The target is a bacterial UPF0758 domain-containing protein.

Target sequence: MRTSKDESKEENNINWKHPGGKFRRVGPSSCSEVELLAIILGSGSRGKTAEQIAQQILDKYGTLPDLMGVSLKELIKIKGLKEVKATQIATVFEIARRIVKHLEKE

Starting minibinder: SRALQRQLESQHARMSRLFDKLIRKAGNDKEMIALLKAGKDDFTAKKKALSKAVDDAGSDDDIDRVRAGVNSLINLALLLVAGSYVEIKAKQ

Folding the sequences together gives this model.
Amino acid sequence: MRTSKDESKEENNINWKHPGGKFRRVGPSSCSEVELLAIILGSGSRGKTAEQIAQQILDKYGTLPDLMGVSLKELIKIKGLKEVKATQIATVFEIARRIVKHLEKE
Amino acid sequence: SRALQRQLESQHARMSRLFDKLIRKAGNDKEMIALLKAGKDDFTAKKKALSKAVDDAGSDDDIDRVRAGVNSLINLALLLVAGSYVEIKAKQ
């Protein structure tokens, strides 16, 4: 059985399994869209890494602007993407919208 | 289709104001100003093409494709504006 300690030890290398380590050590600009989306997902599901799920999402919907338009109801239909992970994705796009609203008010 | 034209005009006005505000905030950052001006011009060009596509749409499938294009254009611009704003604030 894996523990939370096993997840925290993911940072021992900058490799394809640990895009969070790449983000922290090399920097956010070094990460692909797939890697950024994988970091948002946090973990994989049985049989798929977070990066594999992220790739599947982008293969289906295209670019991040295209994905931003996808409703939460549609996101939860993606195989391997449960309500919590879909909510995490939707939350990032909501934060972006609110950043723009803050700019509008200035 | 009338709703889509209204959305395009409203969003064009909104995004133009946001780009202009960011260009002013960018100060002497020539690379940021060039990026924002290019983004603003790209939005205007794509808005014109999409507006024509709305006028030319002859089927429900045509309208659905144009609506998706409109949403993608708006979202691209929102992401560019949000990212540029964050970058400008980080340099303050």

Every structure and change in binding described here is computed, not measured.

## Step 1: V81->M

V81, on the binder's third helix, rests against target V100. In this binder, V81->M has no appreciable effect on predicted binding. Methionine keeps the V100 contact, while binder L18 loses its own contact with that residue. The longer side chain seems to add nothing overall, and valine stays.

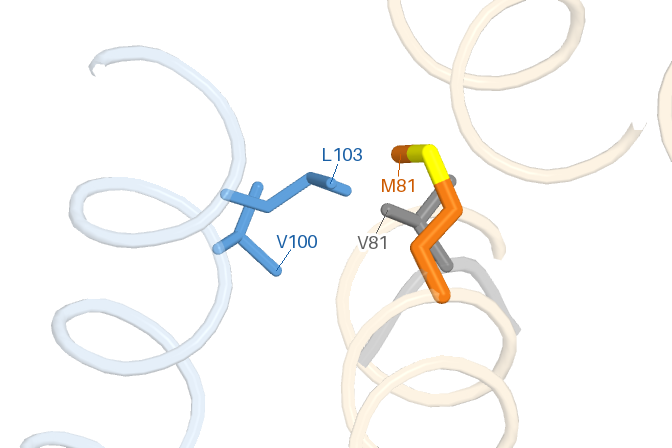
V81->M near target V100 and L103, with the old side chain in gray, the new one in orange and target residues in blue. The close-ups each come from a single predicted structure, whose polar contacts are dashed; the text goes by what most predictions agree on, which may be fewer bonds.

## Step 2: L79->V

Binder L79, also on helix 3, lies against target P65 and M68. The L79->V substitution reduces predicted affinity, and the variant cannot be placed on the target with confidence. Valine is probably too short to fill this hydrophobic site as leucine does. L79 is kept.

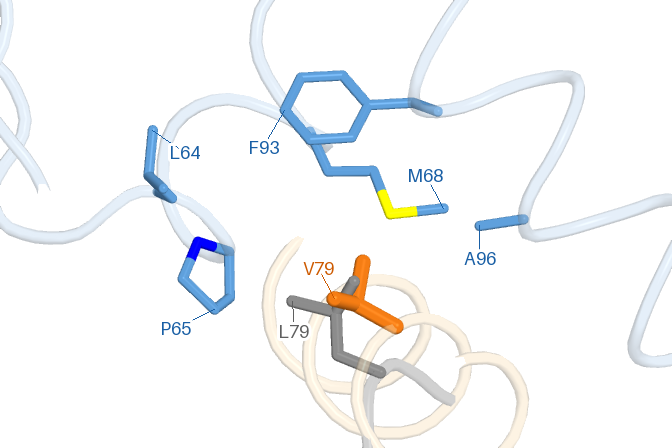
L79->V among target L64, P65, M68, F93 and A96.

## Step 3: L22->Q

L22, on binder helix 1, touches target L103. The computed verdict on L22->Q is that it destabilizes binding. No reliable pose emerges, but a polar amide is plausibly a poor partner for the target's leucine. L22 remains.

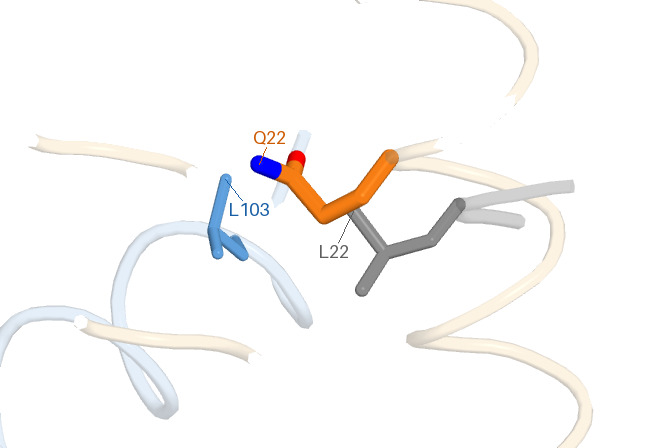
L22->Q beside target L103.

## Step 4: L18->F/L22->I/A82->G

On helix 1, binder L18 meets target V100, L103 and E104, and L22 meets L103; on helix 3, A82 touches target I99. In predicted binding, this variant falls far below the running best and is dropped. Its placement is uncertain. Aromatic bulk, altered branching or a helix loosened by glycine could each contribute, and their effects cannot be separated.

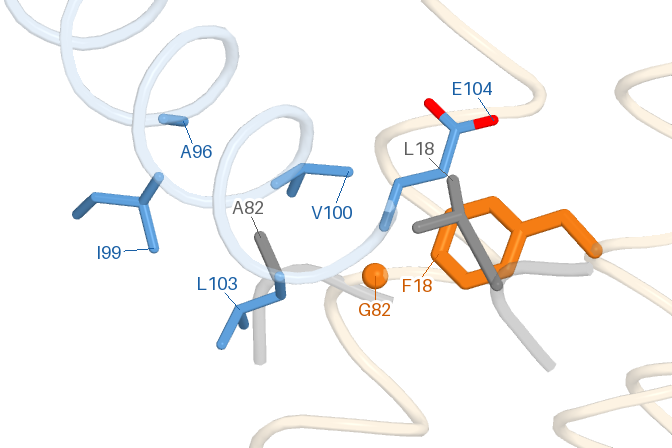
L18->F and A82->G with target A96, I99, V100, L103 and E104.

## Step 5: L18->H

Here binder L18, which spans target V100, L103 and E104, changes alone. In the modelled complex, L18->H is an affinity-reducing change. Histidine reaches the same residues, and binder L78 even gains contact with target A96 and R97. The likely cost is partly burying a polar ring against nonpolar side chains, so leucine stays.

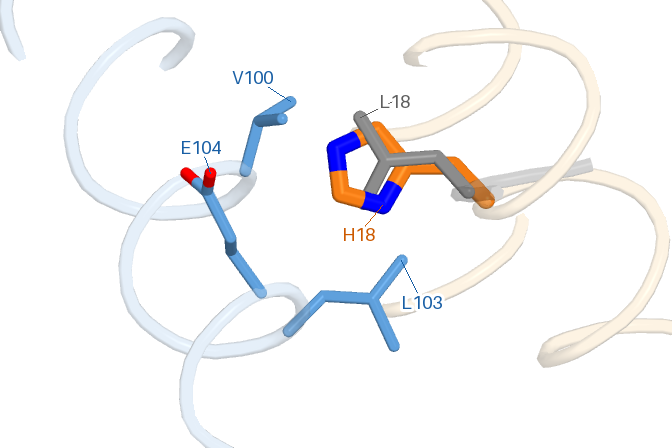
L18->H facing target V100, L103 and E104.

## Step 6: R14->K/N75->L/L78->I

Binder R14, on helix 1, forms a salt bridge with target E104. On helix 3, N75 hydrogen-bonds to the target's P65 backbone and touches P65 and M68, while L78 contacts target M68 and V100. Introduced into the running best, these substitutions produce a large loss in predicted binding and are not kept. There is no dependable pose to inspect. Disrupted polar contacts are one possible cause, but no single substitution can be blamed.

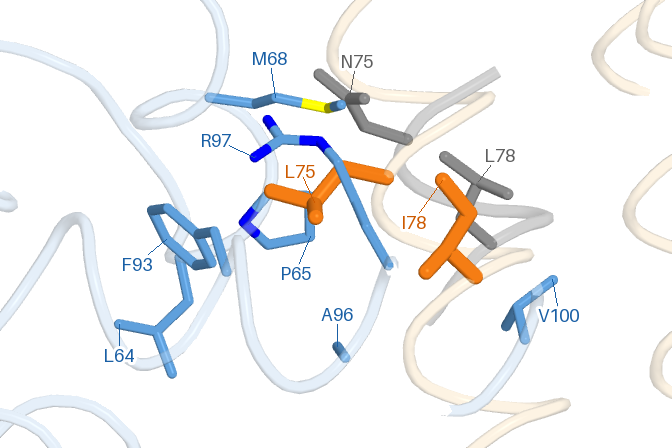
N75->L and L78->I with target residues including P65, M68 and V100.

## Step 7: K25->M/N75->L/L78->W

Binder K25, on helix 1, lies along target L103 and forms a salt bridge with target E106. Binder N75 and L78 cover target P65, M68 and V100. Together, the substitutions greatly impair predicted binding, and the running best stands. The bound arrangement is unresolved. Methionine cannot form the salt bridge, leucine's side chain cannot hydrogen-bond, and tryptophan may crowd its site; any of these could matter.

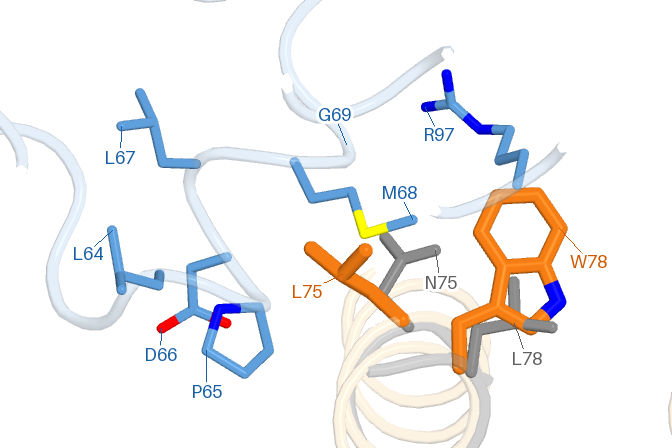
N75->L and L78->W, laid onto the earlier design's pose, near target P65, M68 and R97.

## Step 8: S84->A

Binder S84, on helix 3, has no consistent contact with the target. The S84->A substitution is neutral with respect to predicted affinity. Alanine makes no lasting contact either, and its greater helix propensity brings no evident benefit. Serine is retained.

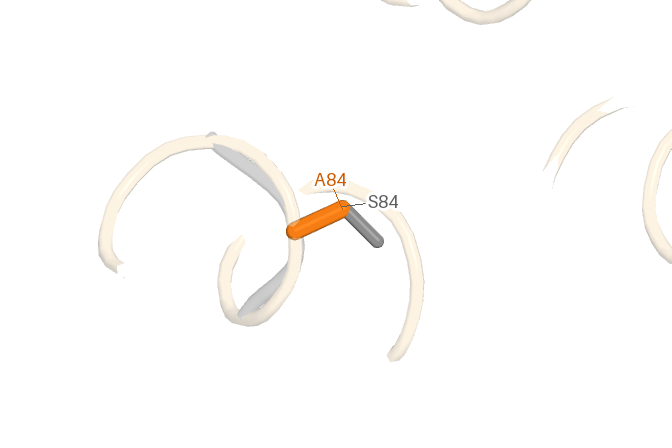
S84->A, with no target residue near enough to draw.

## Step 9: L78->I

Binder L78 sits against target M68 and V100. L78->I alone is computed to stabilize binding and becomes the running best. Isoleucine keeps the same partners, while binder L18 loses touch with target V100. The branched shape may fit better here, though the contacts do not show why. This suggests that the loss in step 6 comes from the other substitutions or from the combination.

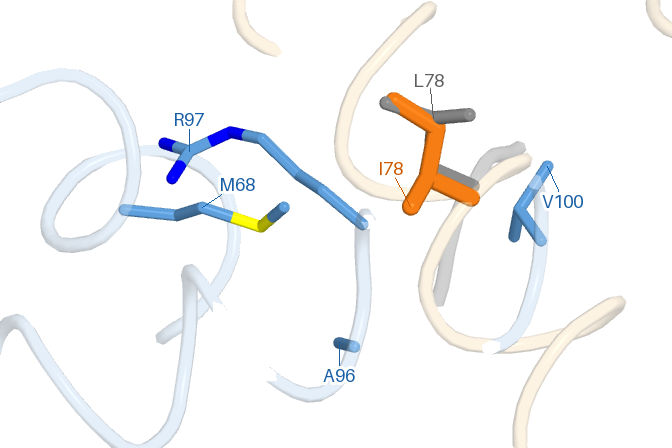
L78->I among target M68, A96, R97 and V100.

## Step 10: L76->G

Binder L76, on helix 3, leans on target P65. The L76->G variant outperforms the running best in predicted binding and is carried forward with I78. Glycine only grazes P65. Since glycine usually costs helix stability, the gain may come from removing bulk and letting neighboring residues settle against the target.

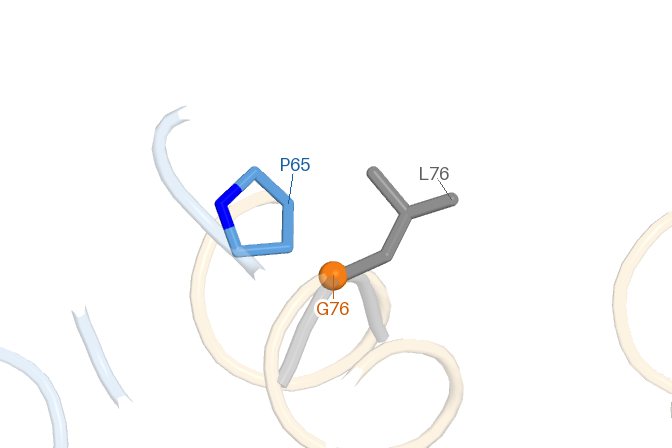
L76->G next to target P65.

## Step 11: V81->E

Binder V81 still contacts target V100. For the modelled complex, V81->E is an affinity-neutral change and is not adopted. Glutamate hardly reaches V100, while binder I78 picks up target A96. With methionine also tolerated, position 81 appears peripheral, perhaps leaving a charge room to face solvent.

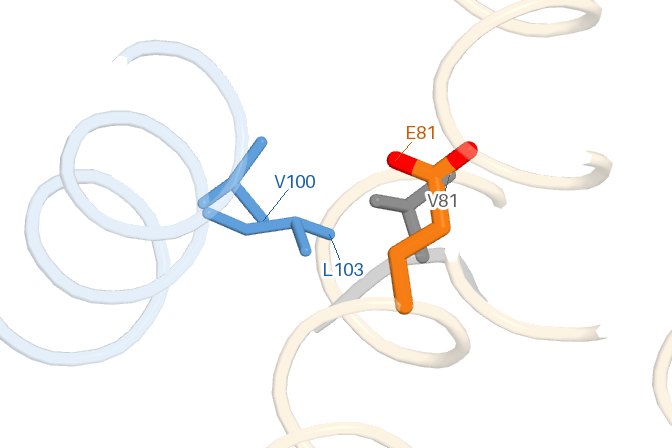
V81->E near target V100 and L103.

## Step 12: L18->R/L22->F/I78->T

Binder L18 now touches target L103 and E104, L22 touches L103, and I78 meets target M68, R97 and V100. Introduced into the running best, this set produces a large predicted loss in binding and is discarded. No trustworthy pose results. Charge at 18, bulk at 22 and polarity at 78 could each disturb hydrophobic packing, but none is tested alone.

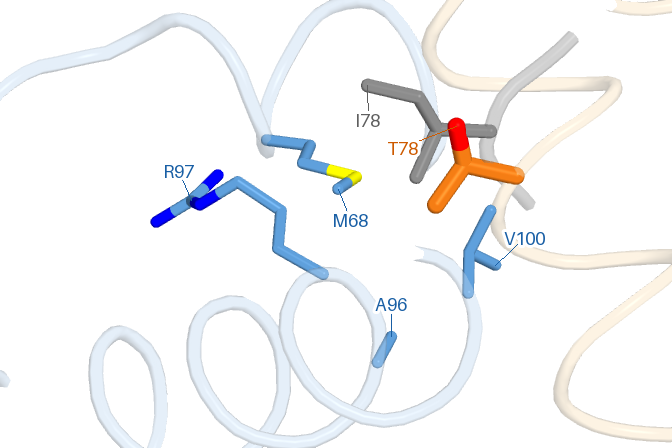
I78->T with target M68, A96, R97 and V100.

## Step 13: L18->V

Binder L18 lies against target L103 and E104. In this binder, L18->V leaves predicted binding about the same, so leucine stays. Valine keeps those partners. Binder M15 gains target V100 and I78 gains A96, while binder Y85 and V86 lose their packing against E106 and I99, respectively. These shifts may offset one another. Alongside the histidine result, this suggests that aliphatic character matters more than exact length at 18.

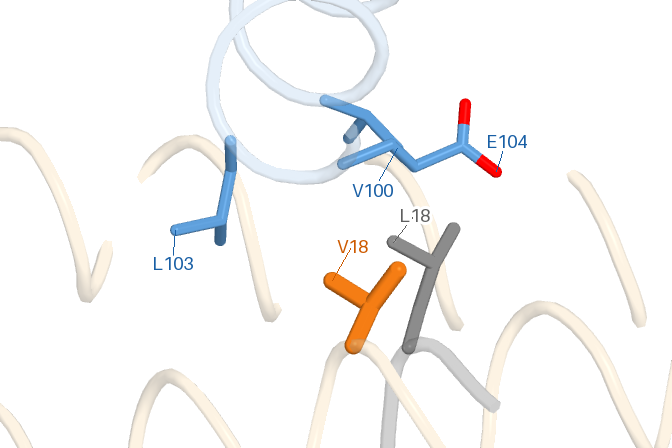
L18->V facing target V100, L103 and E104.

## Step 14: S72->P

Binder S72, on helix 3, hydrogen-bonds to target D66. The S72->P substitution reduces predicted affinity and is set aside. Proline touches D66 but cannot donate a hydrogen bond. That loss, or proline's distortion of the helix, probably accounts for the result.

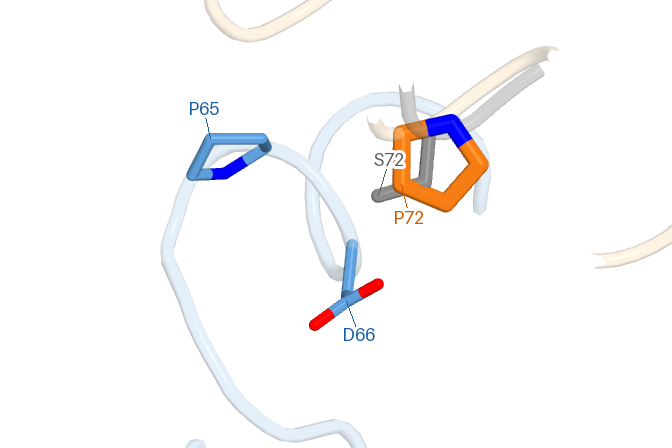
S72->P beside target P65 and D66.

## Step 15: Q7->H/L35->K/D62->E

Binder Q7, L35 and D62 sit on helices 1, 2 and 3, respectively, and none has a persistent target contact. The combination is computed to stabilize binding and becomes the running best. The new residues also stay off the interface, although binder K25 regains the packing against target E106 seen in the starting design. An indirect effect on the fold or surface charge is possible, but the contacts offer no clear explanation, and credit cannot be divided.

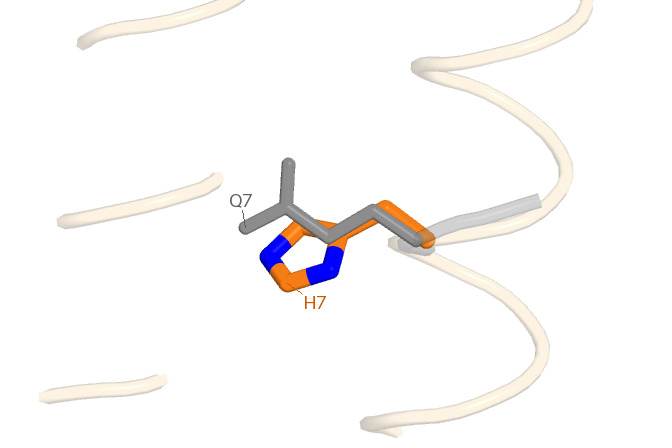
Q7->H, with no target residue close enough to show.

## Step 16: G69->A

Binder G69, on helix 3, makes no regular contact with the target. The G69->A variant parallels the running best in predicted binding and is not retained. Alanine does not engage the target either, so any stiffening of the helix here seems to matter little.

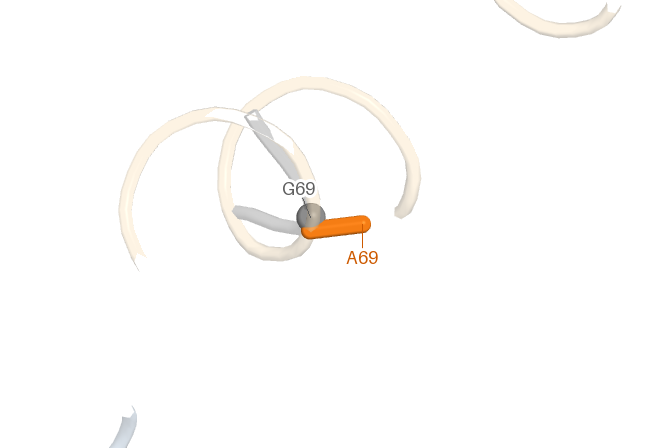
G69->A, with no target residue within drawing range.

## Step 17: H7->L/I63->V/G83->S

Binder H7, on helix 1, and I63 and G83, on helix 3, all lack sustained target contacts. In the modelled complex this is an affinity-neutral change, and the running best stands. The replacements likewise form no stable contacts. Binder K25 loses its packing against target E106, which argues against that contact alone explaining step 15.

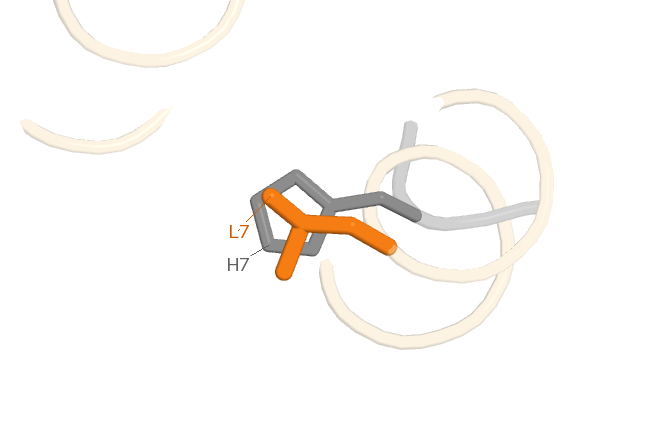
H7->L, with no target residue nearby to display.

## The final design and what the target favors

The best design overall comes from step 15 and carries Q7->H/L35->K/D62->E/L76->G/L78->I. Its predicted binding is far better than that of the starting design, and its interface is modelled with confidence.

Final sequence: SRALQRHLESQHARMSRLFDKLIRKAGNDKEMIAKLKAGKDDFTAKKKALSKAVDDAGSDDEIDRVRAGVNSLINGAILLVAGSYVEIKAKQ

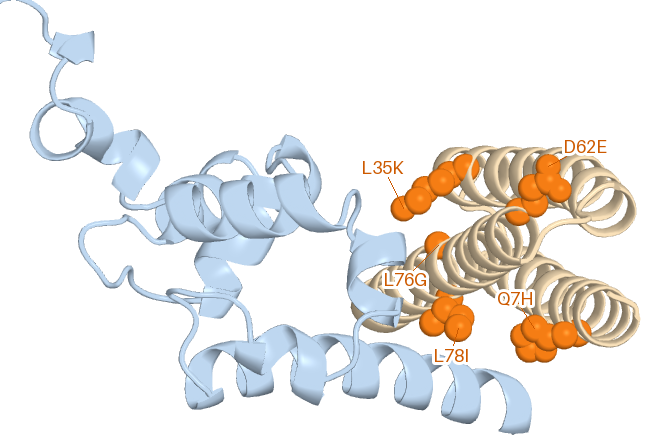
The final complex, with the target in pale blue, the binder in pale orange and side chains that differ from the start as orange spheres.

The predictions favor aliphatic side chains from binder helices 1 and 3 against the target's hydrophobic helical surface. On helix 3, isoleucine is preferred to leucine at 78, against target M68, R97 and V100. Leucine is preferred to valine at 79, where it reaches target L64, P65, M68 and F93. On helix 1, leucine or valine at 18 and leucine at 22 cover target L103. Binder A82, Y85 and V86 complete the patch around target I99, though none is varied alone.

Polar contacts border this patch. Binder S72 hydrogen-bonds to target D66, K21 to the target's C-terminal backbone and Y85 to target E106. Binder R14 and K25 form salt bridges with target E104 and E106, and binder N75 rests on target P65 and M68. Of these, only S72 is tested individually, so keeping the others is a cautious default.

The predictions also favor glycine over leucine at 76 and the grouped substitutions at 7, 35 and 62, while 69, 81 and 84 tolerate the replacements tried. They argue against polar residues at 18 or 22, a shorter side chain at 79 and proline at 72. Every variant that changes several interface residues at once fares far worse in prediction, so these positions are best varied one at a time.